# Editing a nanobody against a Mucor FHA domain-containing protein

The target was an FHA domain-containing protein from Mucor, possibly a single domain of it.

Target sequence: MQRDTVIRFCILSNDILGEESPMVVDTIERELTPSTKIRLGRFTTITDENDIHLNSKVVSRRHAKVYVKKNKLLIMDTKSNFGTYVNGVRLAKKKQASLPRKLKSGDIVRIGKDFHGGVKENQRGVLMRIEIDPPASTAMMMTP

Starting nanobody, numbered sequentially rather than by an antibody scheme: EVQLVESGGGLVQAGGSLRLSCVASGIIFSTALLAWYRQPPGNERDWVATITPKSTYYADSVKGRFTVSRDNAKNTLYLQMNSLEPEDTATYYCWDIRGNIWGQGTLVTVSS

Structure prediction before any mutation:
């Protein structure tokens, strides 16, 4: 199994453990291959195209995608309302698709934004720590 | 105003130990999501450890050698670094994840 590379989305937020986030998932694991494409967003019953569902009102239905291209693990914001952040840096302006950004093991991704003041019923962005296992460079996701 | 201040960096011989501190103000510390990152000279900032109210997580390169902890009474995050190696040389930063506030960093140099 040394050739099986996985990505884990490790949920770090009280939103998973608190009243604001009913999804109780500590870690979401997916295989990484040259064809991997993982879409993240809020669940919808009509047009749901997401591979990972994040149950929060500050998560757009089509929020972000994580994929492999040219042996690099990449993330893009797909025109979300409240943004995708990597290590605290927003990838794109509101409702604009971002350029791809390389992901590394240990990166912190936030999907959405926290609302201050509690006006939105304590809505929280979903914080995830990215884990790549084995922890080799993204170059090890190369084709044989 | 949220403020994080790291300290405890310095020069240490390989195999030695250091404890870093990060004193926080302006946050609700007991429920904070906090992390240590490091930036080796000439390199990108790399994840070291994360602590939540419930759990701790470590980069594979530091597992078994580094321990993250918190003292809620002192609003202080700690990183105990044991069995230091030259590749641990970096500026170490603490990060308040939810507030998106970084400290100024403290330099750790590990000599062979």
């Amino acid at each position: 199994m040394q050739r099986d590379t996985v990505i884990r989305f490790c949920i770090l937020s009280n939103d998973i453990l608190g009243e604001e986030s009913p999804m109780v998932v500590d870690t979401i694991e997916r295989e990484l291959t040259p064809s991997t494409k993982i879409r993240l967003g809020r669940f919808t019953t009509i047009t749901d195209e997401n591979d990972i569902h994040l149950n929060s009102k500050v998560v757009s239905r089509r929020h972000a995608k994580v994929y492999v291209k040219k042996n690099k693990l990449l993330i893009m914001d797909t025109k979300s309302n409240f943004g995708t952040y990597v290590n605290g840096v927003r990838l794109a302006k509101k409702k604009q698709a971002s350029l791809p950004r390389k992901l590394k093991s240990g990166d912190i991704v936030r999907i959405g934004k926290d609302f201050h003041g509690g006006v939105k019923e304590n809505q929280r962005g979903v914080l995830m720590r990215i884990e790549i296992d084995p922890p080799a460079s993204t170059a090890m996701m190369m084709t044989p | 105003e949220v403020q994080l201040v790291e300290s405890g960096g310095g020069l240490v011989q390989a195999g030695g130990s250091l404890r870093l501190s990060c004193v926080a103000s302006g946050i609700i510390f007991s429920t904070a999501l906090l992390a240590w990152y490091r930036q080796p000279p000439g390199n990108e900032r790399d994840w070291v450890a994360t602590i939540t109210p419930k759990s701790t997580y470590y980069a594979d390169s530091v597992k078994g050698r580094f321990t993250v902890s918190r003292d809620n009474a002192k609003n202080t995050l700690y990183l105990q670094m044991n069995s230091l190696e030259p590749e641990d040389t970096a500026t170490y930063y603490c990060w308040d994840i939810r507030g998106n506030i970084w400290g100024q960093g403290t330099l750790v140099t590990v000599s062979s």

All structures here were computed, and every change in binding is a model's prediction rather than a measurement.

## 1. T31K/T52I

The first trial replaced the binder's Thr31 in CDR1 and Thr52 in CDR2. Neither had assignable contacts, because the starting design could not be placed reliably on the target.

The T31K/T52I variant was predicted to bind more strongly, and it became the incumbent. Lys31 hydrogen-bonded to the backbone of target Gly18, while Ile52 rested against target Met23. A long polar side chain and a new hydrophobic contact may both have helped anchor the binder, but this trial could not separate them.

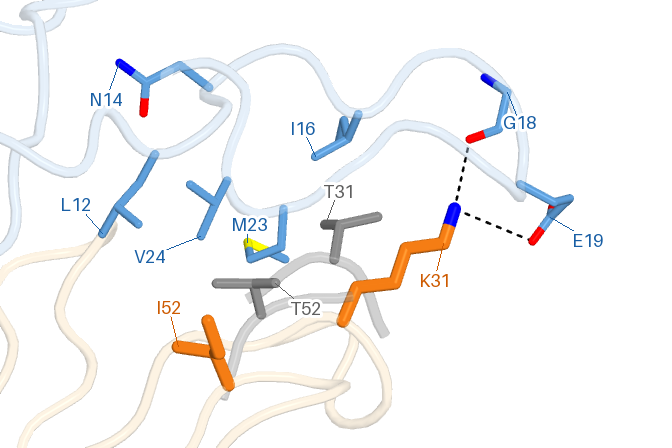
T31K/T52I near target Gly18 and Met23, with old side chains gray, new ones orange and target residues blue. Dashes in these pictures mark polar contacts in a single prediction; the text goes by what most predictions agree on, which may be fewer bonds.

## 2. N100R

In CDR3, the binder's Asn100 lay against target Gly88 and hydrogen-bonded to its backbone.

For N100R, the predicted binding verdict was strongly unfavorable. The variant had no dependable position on the target. Glycine allows a close approach to the backbone, which probably suited a short amide better than a long, charged arginine.

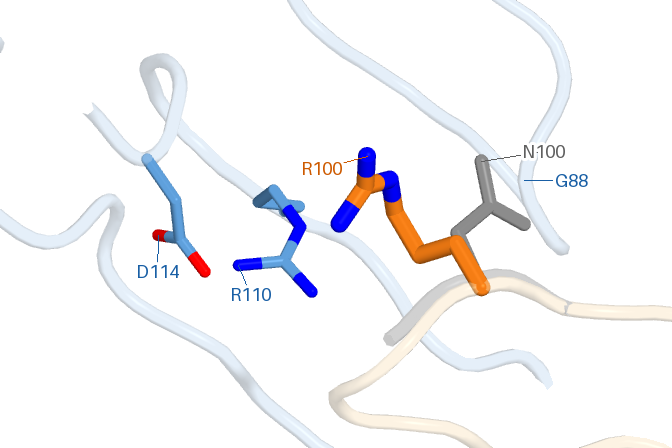
N100R overlaid on the incumbent's pose, with target Gly88, Arg110 and Asp114.

## 3. L33V/R98N

The binder's Leu33, in CDR1, touched target Leu12 and Met23. Its Arg98, in CDR3, contacted target Ile16, hydrogen-bonded to the backbone of Ser13 and used its own backbone to bond with Arg110.

Where L33V/R98N was made, predicted affinity fell steeply. No reliable complex emerged. Both edits shortened a contacting side chain and one removed a charge, so either or both could have been responsible.

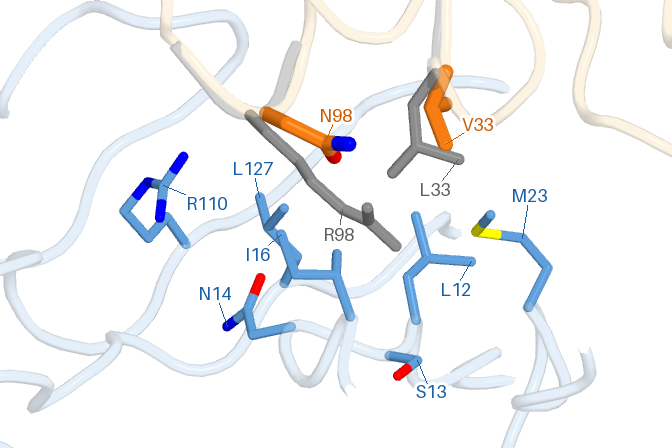
L33V/R98N overlaid on the incumbent's pose, with target Leu12, Ser13, Ile16, Met23 and Arg110.

## 4. K31Y

This edit put tyrosine in place of the binder's Lys31, which bonded to the backbone of target Gly18.

K31Y left the nanobody a weaker binder by prediction, with an uncertain placement. Tyrosine can donate a hydrogen bond, but its rigid, uncharged ring was probably a poor substitute for a flexible amine beside this loop.

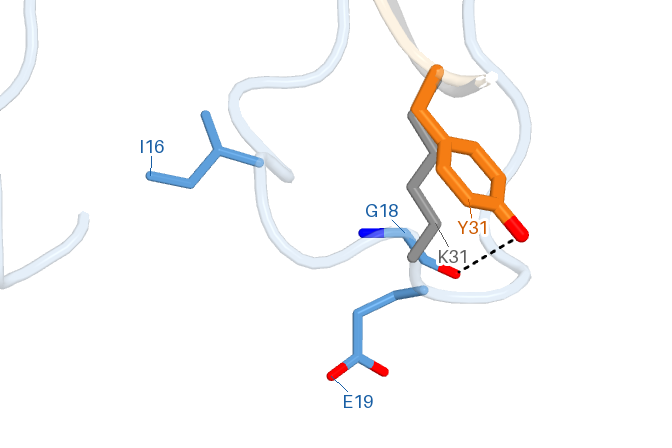
K31Y with target Ile16, Gly18 and Glu19.

## 5. Y57G

The binder's Tyr57, in CDR2, leaned against Arg129 on a target strand.

The Y57G variant was expected to bind less strongly. The model could not settle on a pose for it. Glycine offers no side chain for the arginine to rest against, and it may also have loosened CDR2.

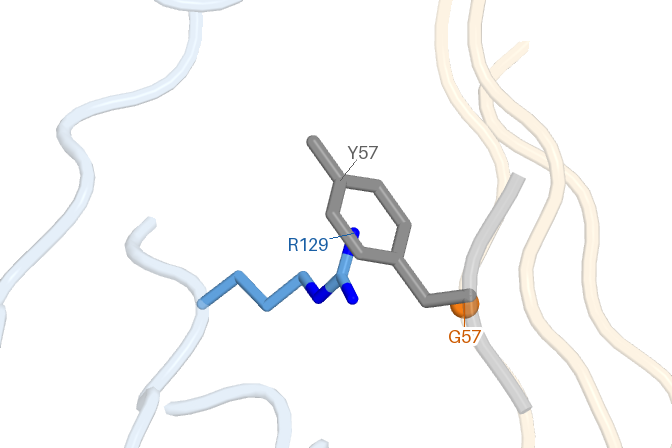
Y57G with target Arg129.

## 6. Y57V

The same binder residue, Tyr57, still touching target Arg129, was next changed to valine.

The computed verdict on Y57V was favorable, and the edit was carried forward. Val57 kept the Arg129 contact while the binder shifted. Binder Thr50 now also reached Arg129, and Leu33 and Pro53 met target Pro22. Binder Leu33 and Ile52 left target Met23, and Lys31 lost its bond to Gly18. Taken with the glycine result, this suggested that position 57 needed some side chain, but that a compact one allowed better seating than a ring.

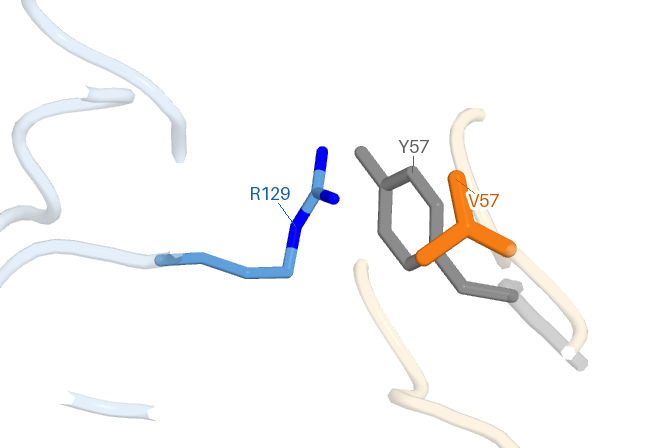
Y57V with target Arg129.

## 7. W95F

At the base of CDR3, the binder's Trp95 covered target Asn87, Gly88 and Ile108.

With W95F, modelled affinity dropped sharply, and the pose became unreliable. Aromatic character alone was apparently insufficient. Tryptophan's larger ring system probably spanned the loop and the neighboring strand in a way phenylalanine could not.

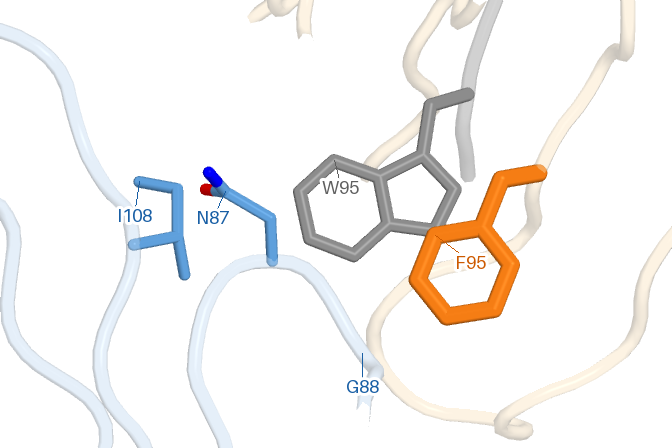
W95F with target Asn87, Gly88 and Ile108.

## 8. I97T

The binder's Ile97, in CDR3, sat against Ile108 and Leu127, hydrophobic residues on the target's strands.

I97T left the nanobody a far weaker binder by prediction, without a well-defined complex. Threonine retains isoleucine's branching but is smaller and carries a hydroxyl, so it probably covered this nonpolar patch poorly.

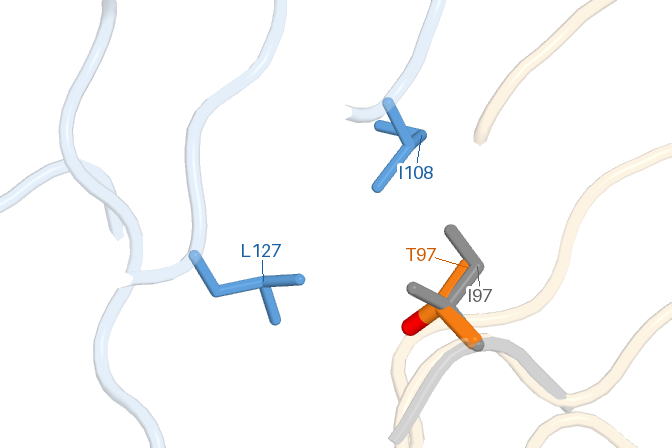
I97T overlaid on the incumbent's pose, with target Ile108 and Leu127.

## 9. K31T

This edit restored the starting threonine at binder position 31. In the incumbent, Lys31 lay along target Gly18 and Glu19 and hydrogen-bonded to the Glu19 backbone.

The K31T variant was predicted to bind much less strongly. Thr31 only grazed target Ile16, Leu17 and Gly18, although binder Ile52 regained target Met23. The reversion showed that lysine mattered to the prediction in this background, presumably because threonine was too short to make the same backbone bond.

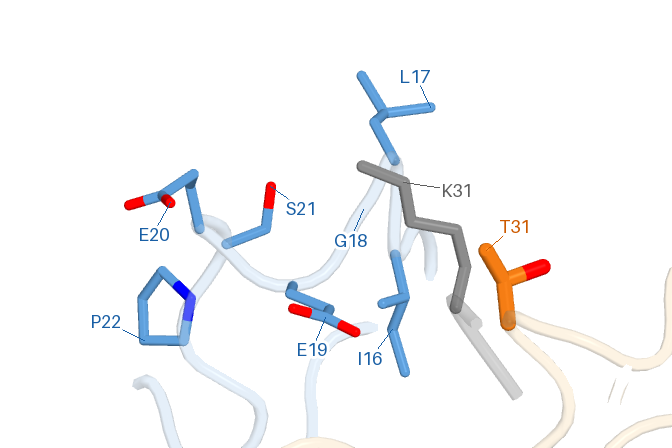
K31T with the target stretch from Ile16 to Pro22.

## 10. L33F

The binder's Leu33 now nestled against target Leu12 and Pro22.

For L33F, the predicted verdict was heavily unfavorable. The variant could not be docked with confidence. Phenylalanine is also hydrophobic, so the likely difficulty was fitting a broad, rigid ring into the space that leucine had occupied.

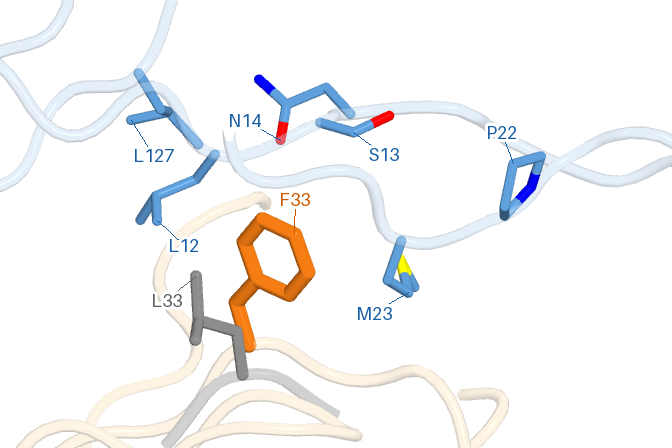
L33F with target Leu12, Pro22, Met23 and Leu127.

## 11. I28D/L33I

Both edits fell in CDR1, where the binder's Ile28 only brushed target Gly18 and Leu33 contacted Leu12 and Pro22.

Where I28D/L33I was made, predicted affinity slipped. Asp28 found no lasting partner, while Ile33 kept leucine's contacts. Binder Arg98 left target Asn14, gained a salt bridge to Asp114 and a bond to the Gly125 backbone, and approached the similarly charged Arg124. These mixed changes did not clearly explain the decline, and neither edit could be blamed alone.

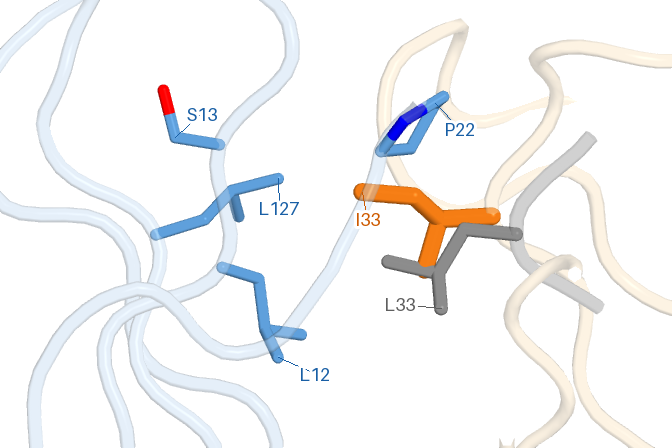
L33I, from the I28D/L33I variant, with target Leu12, Ser13, Pro22 and Leu127.

## 12. I97G/R98H

The binder's Ile97 rested on target Ile108 and Leu127. Its neighbor Arg98 touched target Asn14, bonded to the Glu20 backbone and made a hydrogen bond from its own backbone to Arg110.

I97G/R98H made for a much weaker binder as modelled, and no trustworthy pose remained. Losing the hydrophobic side chain at 97 could have been enough, given the result with I97T. Histidine's shorter reach may have added to the loss, but its effect was not isolated.

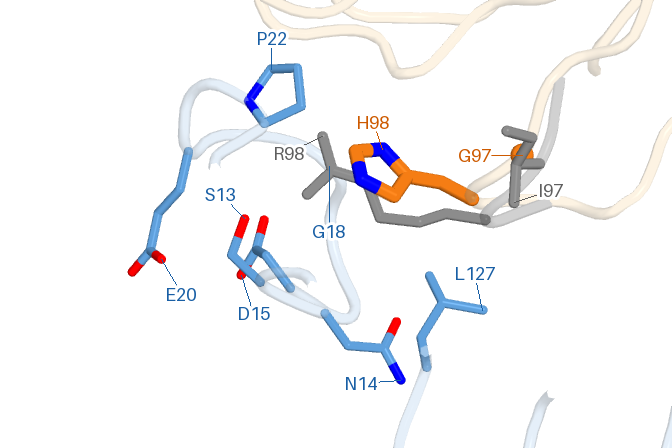
I97G/R98H overlaid on the incumbent's pose, with target Asn14, Glu20 and Leu127.

## 13. A32F

The binder's Ala32, in CDR1, made only a glancing contact with target Pro22.

The A32F variant was computed to bind far less strongly, and its placement was uncertain. So faint an original contact explained little. The large ring may instead have distorted CDR1 between Lys31 and Leu33.

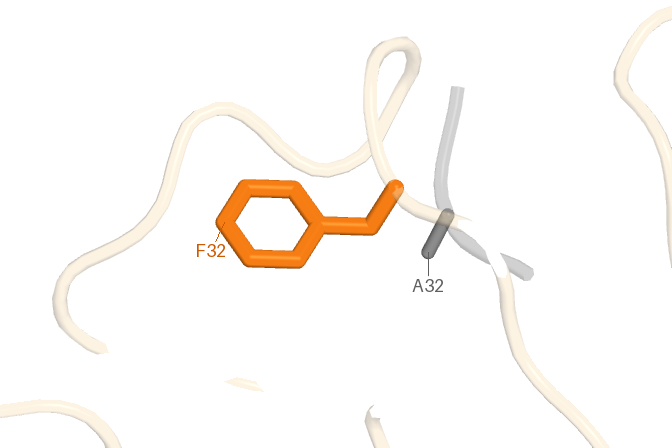
A32F, with no target residue near enough to be drawn.

## 14. K31M

Methionine replaced the binder's Lys31, which touched target Gly18 and Glu19 and bonded to the latter's backbone.

The modelled verdict on K31M was strongly unfavorable. Met31 contacted target Ile16 and Glu19, but the hydrogen bond vanished and the pose moved. Binder Leu33 and Ile52 returned to target Met23, Leu33 and Pro53 left Pro22, and Arg98 bonded to the Ser13 backbone again. Methionine is long and flexible like lysine, so its result, alongside those of threonine and tyrosine, suggested that the charged amine mattered as well as reach.

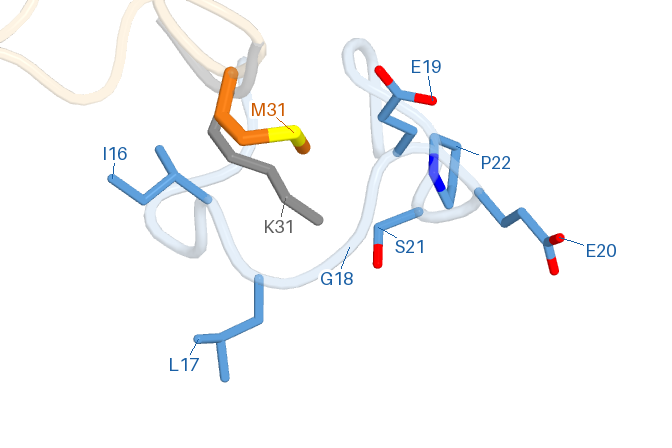
K31M with the target stretch from Ile16 to Pro22.

## 15. T50H

The binder's Thr50, in CDR2, lay against target Arg129.

With T50H, predicted affinity climbed, and the variant became the incumbent. His50 hydrogen-bonded to Arg129 and reached target Gly106 and Ile108. Its ring probably helped by combining a flat packing surface with a nitrogen able to accept a hydrogen bond.

Elsewhere, binder Lys31, Trp47 and Asp60 lost contact with target Glu19, Ser105 and Pro135, respectively. Binder Arg98 engaged target Asp114 and Gly125, close to Arg124. That arrangement had also appeared with I28D/L33I, so it was unlikely to explain the gain by itself.

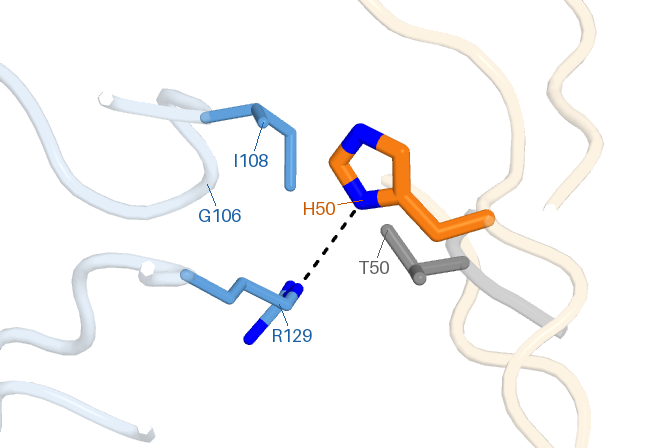
T50H with target Gly106, Ile108 and Arg129.

## 16. F29V/S55G

Neither the binder's Phe29 in CDR1 nor its Ser55 in CDR2 touched the target consistently.

F29V/S55G left the nanobody a stronger binder by prediction, and both edits were kept. The new residues also stayed clear of the target. However, binder Glu44 gained a salt bridge with target Arg101, and binder Lys54 gained one with Glu131 while nearing the positive Arg129. The benefit was probably indirect, perhaps through glycine letting CDR2 reposition Lys54, though neither edit was tested alone.

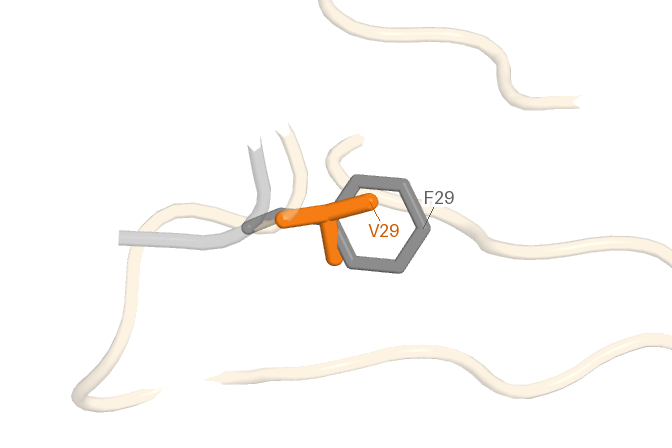
F29V, from the F29V/S55G variant, with no target residue near enough to be drawn.

## 17. V29Q/L33R

The binder's Val29 had no persistent target contact, whereas Leu33 touched target Leu12.

The V29Q/L33R variant was predicted to bind much less strongly, and the model could no longer place it reliably. Putting a charge against a leucine was the more obvious suspect, but an indirect effect of Gln29 could not be excluded.

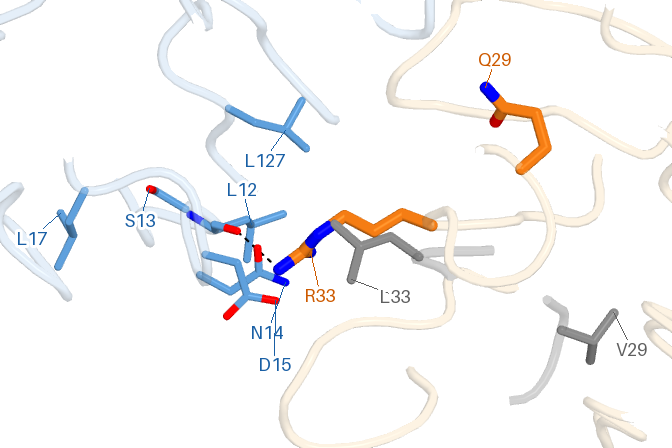
V29Q/L33R with target Leu12, Ser13, Asn14 and Leu127.

## The final design and the target's preferences

The best design came from trial 16 and carried F29V/T31K/T50H/T52I/S55G/Y57V. It was predicted to bind far more strongly than the start, through a confidently modelled interface.

Final sequence: EVQLVESGGGLVQAGGSLRLSCVASGIIVSKALLAWYRQPPGNERDWVAHIIPKGTVYADSVKGRFTVSRDNAKNTLYLQMNSLEPEDTATYYCWDIRGNIWGQGTLVTVSS

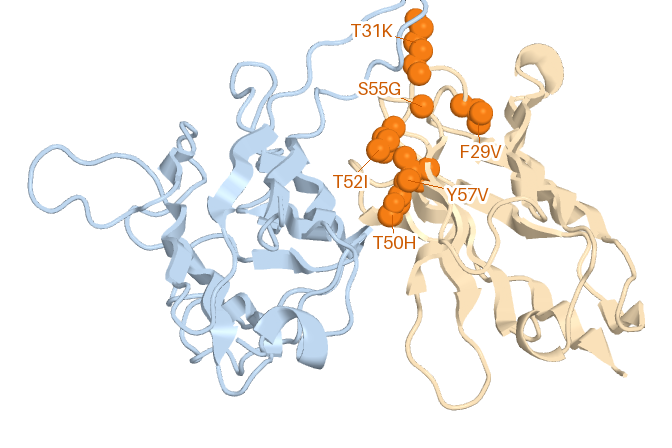
The whole final complex, with the target pale blue, the binder pale orange and side chains that differ from the start as orange spheres.

The predictions favored close packing around target Ile108 and Leu127, with a large aromatic at binder position 95 and a branched hydrophobic residue at 97. The adjoining target loop at Asn87 and Gly88 suited the short amide of binder Asn100, with framework Tyr37 also hydrogen-bonding to Asn87. Binder Arg98 bridged to target Asp114 and bonded through its backbone to Arg110, although it was never edited alone.

Around target Arg129, the model preferred a hydrogen-bonding histidine at binder position 50 and a compact valine at 57. Target Leu12 and Met23 were met by the binder's nonpolar Leu33, Ile52 and Pro53. Lysine was the preferred residue at binder position 31, despite having no steady contact in the final complex. Further salt bridges, not tested directly, joined binder Glu44, Asp46 and Lys54 to target Arg101, Lys104 and Glu131, respectively.

On these predictions, a binder should avoid a smaller ring at 95, a small polar residue at 97, arginine at 100, glycine at 57 and bulky aromatics at 31 to 33. The computed interface favored side chains matched closely in size and polarity to each patch of the target.